The target was the ribonuclease VapC from Actinomycetes: MIVIDASAVVDLLVSTGKISTVVAKRIDVEDTVFAPVHFDYEVAKVIRRLFLSQKIDRVRADAAMDALPLLPIARFELLDLLPRVWSLRDNAFTGDALYLALAEKFGCPLVTTDSKLSNTPGHHAVIEYLTA

The starting binder was a nanobody (VHH): QVQLVESGGRLVQTGGSLRLSCAASGDLSGSLFLGWFRQAPGKEREFVAAILVRSGNTYYADSVAGRFTISRDNAKNTVALQMNSLKPEDTAIYYCAAGRQMFNLDLIDYWGQGTQVTVSS

Folding the sequences together gives this model.
Amino acid sequence: MIVIDASAVVDLLVSTGKISTVVAKRIDVEDTVFAPVHFDYEVAKVIRRLFLSQKIDRVRADAAMDALPLLPIARFELLDLLPRVWSLRDNAFTGDALYLALAEKFGCPLVTTDSKLSNTPGHHAVIEYLTA
Amino acid sequence: QVQLVESGGRLVQTGGSLRLSCAASGDLSGSLFLGWFRQAPGKEREFVAAILVRSGNTYYADSVAGRFTISRDNAKNTVALQMNSLKPEDTAIYYCAAGRQMFNLDLIDYWGQGTQVTVSS
């Protein structure tokens, strides 16, 4: 099982490069993939920005947003994570800390394509940083 | 295992119409989109149209928008491409496809064998 963050799923949904294939293969070997529910907001925010800055066209943006709820990813509520998130307040943005807290809770890797998350101190989650 | 079988490709005149059909069998639970790609001689395979299986939302390449319509018959597990106002540049092998993203060919999980469409001037 793994926890996956918004960066990896944005790459899966919209990238035409090798990174989307790397993420897809990583998901395919897992029986269960998890994300905290703020994950959906973060993906939508990035896709909106990519569309408005003309980095992806309307067809790609619409397809990605429509596919997001259909991905085989289990969403987890946030309230049980907040005590651990608060303990990480000096080391991570709140959104990043939610992924770290969930990965610690399940004792499973956090899969990301964002190098900043892999360098975050003060947690005990195993970070799996994917590159092309 | 998934199989996609296209039918309906033939020779038509410019301005004509043609309907392609794709019969899908097997477990498509890992695929989000069903759709059509095409490949003209000497060119790369390109996206034509897709339908998101669960929602029924449809997506079209700019070159075919307004002329082609993708549809799905859930009862028969088929996807169809109605092609109107055909042009010589629509001449290609048309492939049925299923995948989780239609803009990276490596994320197309299943391909049909293709059906030839030829549009004469």

Every statement about binding here rests on a computed assessment of a predicted structure, with nothing measured. Residues are numbered sequentially along each chain, not by an antibody scheme.

The site had two parts. Along the target helix from V59 to L70, the binder set F33 of CDR1 against A63 and A67, and F103 of CDR3 against V59, R60 and A63. From CDR2, L52 and R54 met target L70, while N57 and Y59 hydrogen-bonded to target D66. The other part, target L12 to D28, included an S15–G17 loop and was engaged by CDR3. There binder Q101 and N104 hydrogen-bonded to the backbone, L107 rested on target S20, and R100 formed a salt bridge with target D28.

## Mutant 1: Y59F

The CDR2 swap Y59F greatly reduced predicted binding. The tyrosine had lain across target D62, A63 and D66, hydrogen-bonding to D66. With phenylalanine the nanobody docked differently, and the ring ended up against target L12, S20, T21 and A24. Since only a hydroxyl was removed, its bond to the aspartate probably helped fix the original orientation.

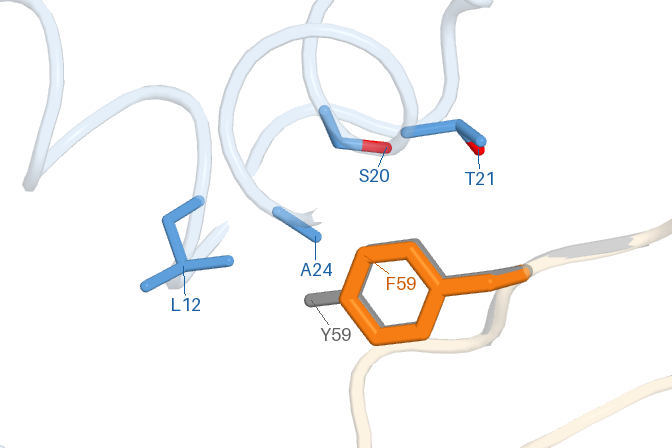
Y59F beside target L12, S20, T21 and A24, with the old binder laid onto the new pose (old side chain gray, new one orange, target residues blue). Only one of the repeated predictions is pictured each time, with dashes for its possible hydrogen bonds; only those that persist from model to model count as bonds in the text.

## Mutant 2: F33L, L52K, R54E

Combining F33L, L52K and R54E made the modelled interaction far weaker. The original residues had covered target A63, D66, A67 and L70, but the mutant could not be placed reliably. A smaller side chain over the alanines and a new charge beside L70 plausibly suited this largely nonpolar patch poorly, though no single swap can be blamed.

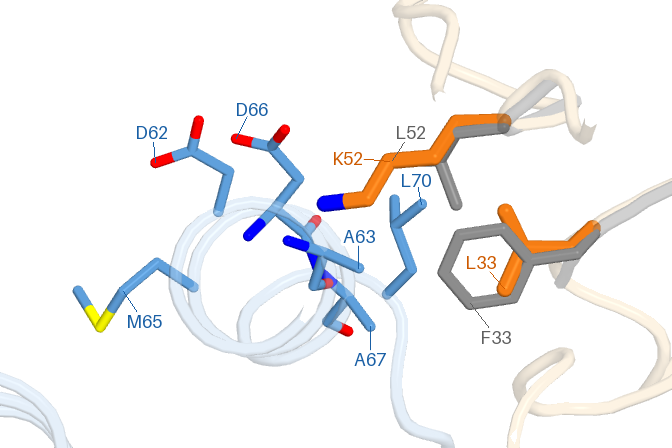
L52K and F33L, with the mutant laid onto the earlier pose, near target A63, D66, A67 and L70.

## Mutant 3: Q101M, N104Q

In CDR3, Q101M with N104Q was predicted to impair binding. Methionine still touched target L13 but could not replace the glutamine's hydrogen bonds to the backbone of L12, L13 and S15. Binder N104 had contacted target T16 and bonded to G17 and S20, whereas the longer glutamine only grazed S20. Binder L107 gained target A24, but contacts along the other helix thinned. The lost hydrogen bonds seemed the likeliest cost.

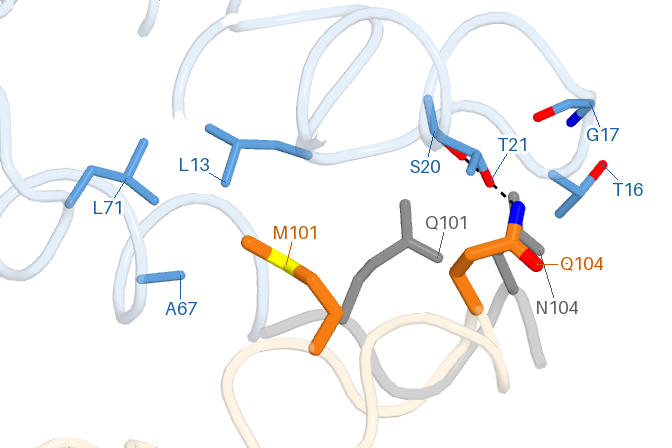
Q101M and N104Q with target residues including L13, T16, G17 and S20.

## Mutant 4: N57F

Predicted binding fell sharply with N57F. The asparagine had hydrogen-bonded to target D66, and the mutant found no dependable orientation. A phenyl ring is bulkier and offers a carboxylate no hydrogen-bond donor, either of which could explain the loss. The starting design remained the incumbent.

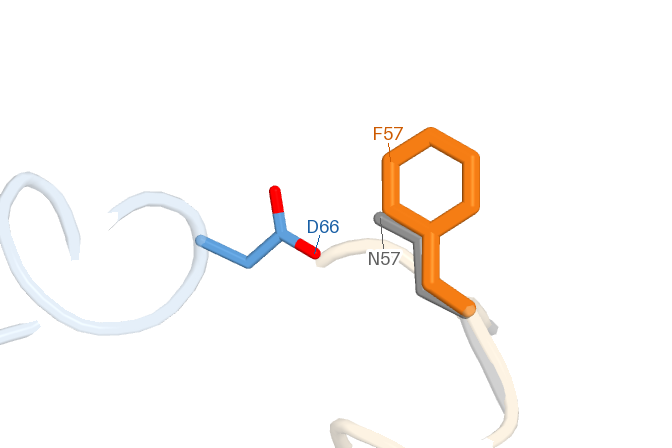
N57F near target D66, with the mutant laid onto the earlier pose.

## Mutant 5: R54S, M102L

R54S and M102L together improved predicted binding, and this mutant became the incumbent. Serine kept the arginine's contact with target L70. In CDR3, leucine brushed target A63, where methionine had had no steady partner. Meanwhile binder Q101 lost its bond to the L13 backbone, and F103 lost A63. These small shifts did not explain the gain, and neither swap was tested alone.

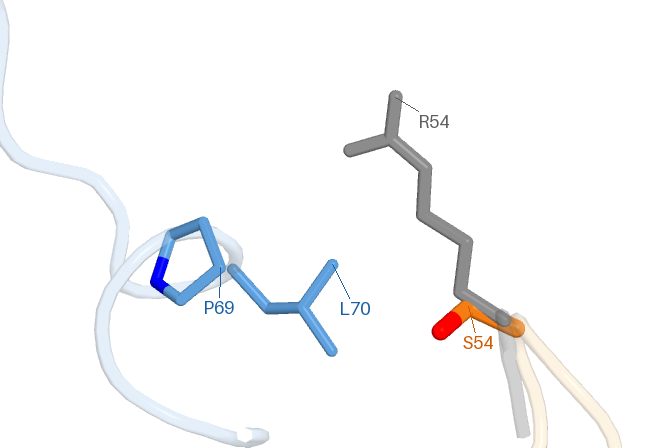
R54S beside target P69 and L70.

## Mutant 6: F33L, L52I, N104T

With F33L, L52I and N104T, the modelled interaction became much weaker than the new incumbent's. Binder F33 and L52 had lain on the target helix between A63 and L70, and N104 had engaged T16, G17 and S20. No trustworthy complex emerged. Each swap was chemically modest, but together they may have spoiled the fit on both parts of the site.

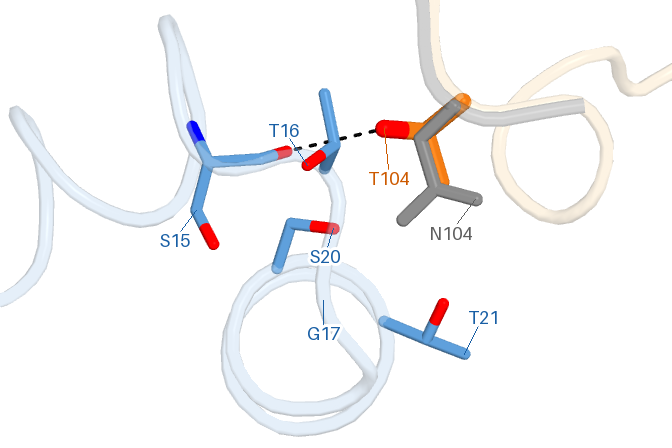
N104T with target S15, T16, G17, S20 and T21.

## Mutant 7: L52Y, Y59F, F103G

The swaps L52Y, Y59F and F103G were predicted to impair binding severely. They enlarged the side chain facing target D66 and L70, removed the Y59 hydroxyl that bonded to D66, and deleted the ring covering target V59 and R60. The mutant's placement was too uncertain to show which mattered most.

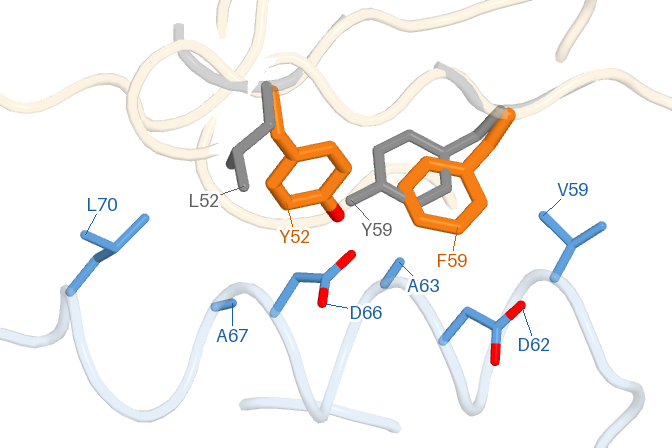
Y59F and L52Y, with the mutant laid onto the earlier pose, near target D62, A63, D66 and L70.

## Mutant 8: F33T, Y59I, F103L

A large drop in predicted binding followed F33T, Y59I and F103L. The aromatic rings had lined the target helix from V59 to A67, and without them the binder had no convincing position. Smaller side chains probably covered that surface less well, and isoleucine could not hydrogen-bond to target D66.

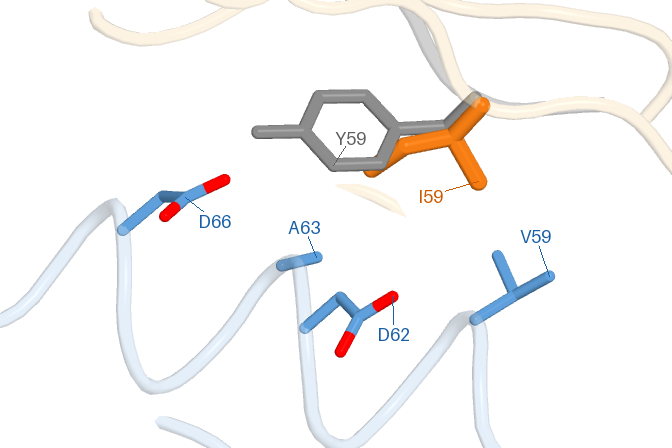
Y59I near target V59, D62, A63 and D66, with the mutant laid onto the earlier pose.

## Mutant 9: S54K, G56T, L107M

The modelled interaction got stronger with S54K, G56T and L107M, and all were carried forward. Lysine kept the contact with target L70, and position 56 still had no steady partner. Where leucine had met only target S20, the longer, flexible methionine also reached T21 and A24. Binder Q101 picked up target V14 and a hydrogen bond to S20, while N104 traded its S20 bond for one to the S15 backbone. Binder L32 lost target A67. The broader CDR3 contact was a plausible cause, though no swap was isolated.

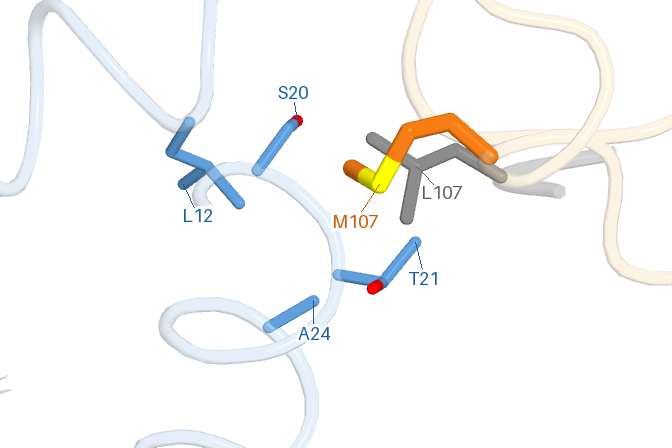
L107M with target L12, S20, T21 and A24.

## Mutant 10: S55G

S55G was predicted to improve binding and joined the incumbent. Neither serine nor glycine at this CDR2 position touched the target steadily, so contacts gave no explanation. Glycine allows backbone angles that other residues disfavor, and may have eased the loop's turn.

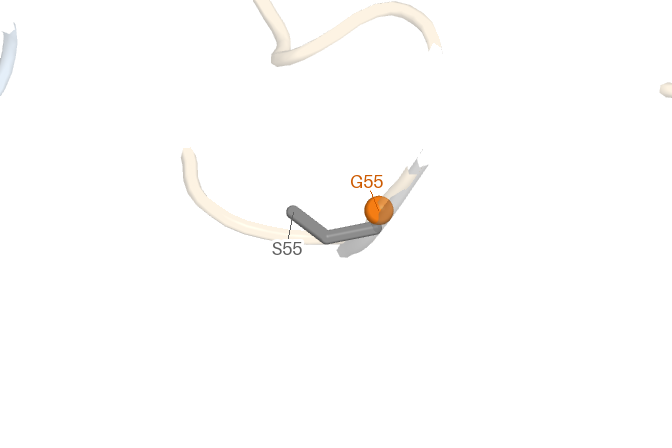
S55G, with no target residue close enough to be drawn.

## Mutant 11: N104V

On its own, N104V reduced predicted binding by a wide margin. Valine still sat against target T16, but the hydrogen bonds to the S15 and G17 backbone vanished, as did the bond from binder Q101 to target S20. Nonpolar contact alone apparently did not satisfy this loop.

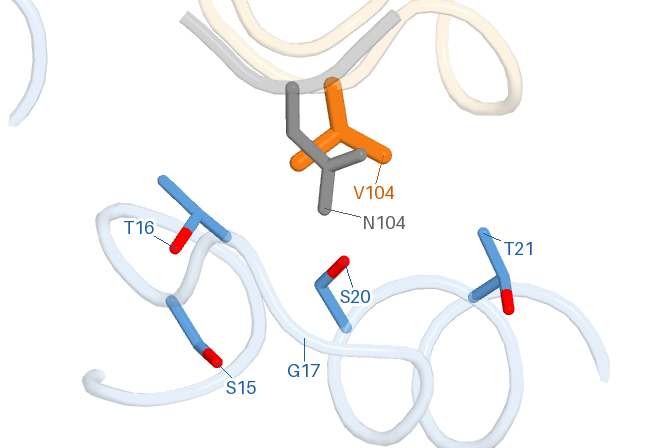
N104V beside target S15, T16, G17, S20 and T21.

## Mutant 12: Y59S, F103Y

Pairing Y59S with F103Y left the modelled interaction far weaker. The nanobody shifted, with serine only skimming target L70. The new tyrosine at 103 took up target D62, A63 and D66, the former partners of binder Y59, and even hydrogen-bonded to D66. Supplying that bond from another loop evidently did not make up for the lost arrangement.

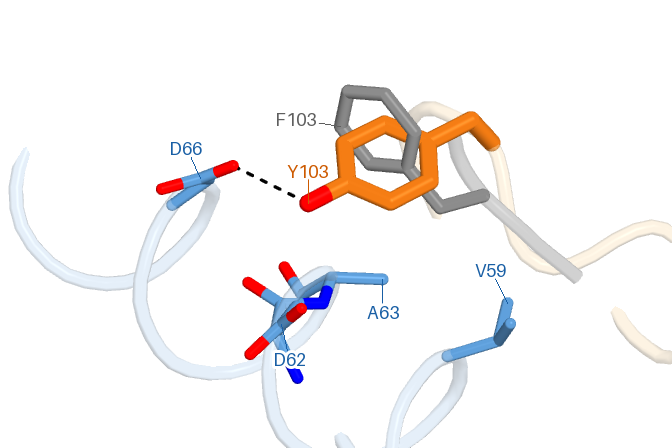
F103Y with target V59, D62, A63 and D66, the old binder laid onto the new pose.

## Mutant 13: Y59N

Predicted binding was reduced by Y59N. The binder again docked differently, and asparagine lay against target L70 instead of D62, A63 and D66. Taken with Y59F, this suggested that the position needed both the ring's reach and its polar tip. The contacts did not show why this loss was milder.

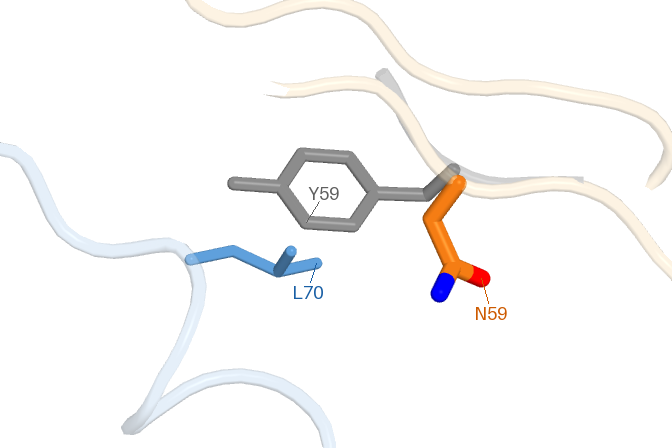
Y59N beside target L70, the old binder laid onto the new pose.

## Mutant 14: N104R

N104R was predicted to impair binding heavily. Yet arginine kept the contact with target T16 and the backbone bonds to S15 and G17, and added bonds to the T16 backbone and S20. Binder Q101 lost its own bond to S20, as it had with valine. That loss, or the cost of confining a long charged side chain, may have contributed, but the contacts did not account for so large a drop.

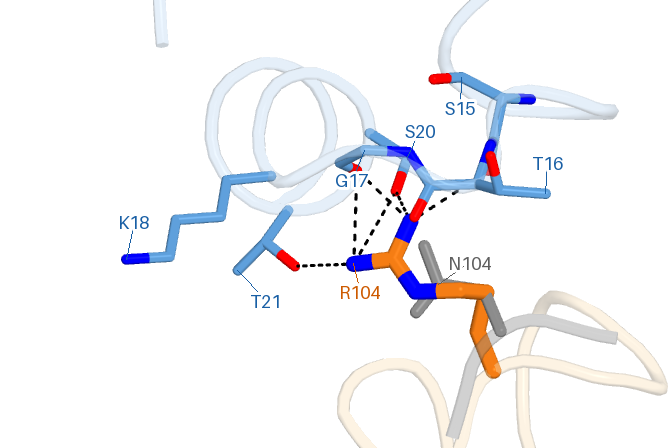
N104R with target S15, T16, G17, K18, S20 and T21.

## Mutant 15: K54N, Y59N, F103Y

Together, K54N, Y59N and F103Y greatly weakened the modelled interaction. The replaced residues had spanned the target helix from V59 to L70, and no reliable docking remained. Y59N had been unfavorable alone and probably contributed, while the shares of the other swaps were unresolved.

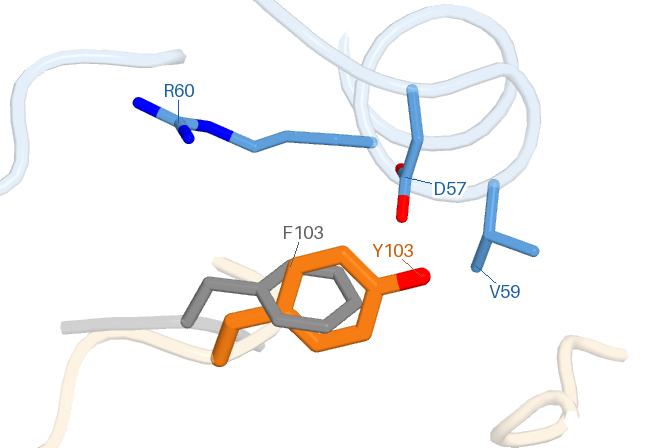
F103Y near target D57, V59 and R60, with the mutant laid onto the earlier pose.

## The design and its target

The best design was mutant 10, which differed from the start by R54K, S55G, G56T, M102L and L107M. Its predicted binding was far stronger than the starting design's, and its interface was modelled with confidence.

Its sequence was: QVQLVESGGRLVQTGGSLRLSCAASGDLSGSLFLGWFRQAPGKEREFVAAILVKGTNTYYADSVAGRFTISRDNAKNTVALQMNSLKPEDTAIYYCAAGRQLFNLDMIDYWGQGTQVTVSS

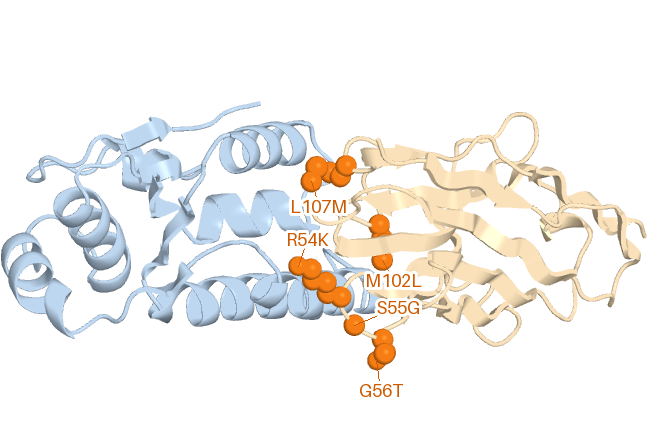
The whole final complex, with the target pale blue, the binder pale orange and the side chains that differ from the start as orange spheres.

On the target's V59–L70 helix, the predictions favored hydrogen-bonding partners for D66, namely tyrosine at binder position 59 and asparagine at 57. They also favored keeping the hydrophobic F33, L52 and F103 around them, although these were only ever changed in combinations.

At the target's S15–G17 loop, they favored the compact amide of binder N104 and, less certainly, Q101. The best design also had methionine at 107 reaching along target S20 to A24, glycine at 55, and the untested salt bridge from R100 to target D28. The models disfavored replacing Y59, putting a nonpolar side chain at 57 or 104, and lengthening residue 104, even when that added hydrogen bonds.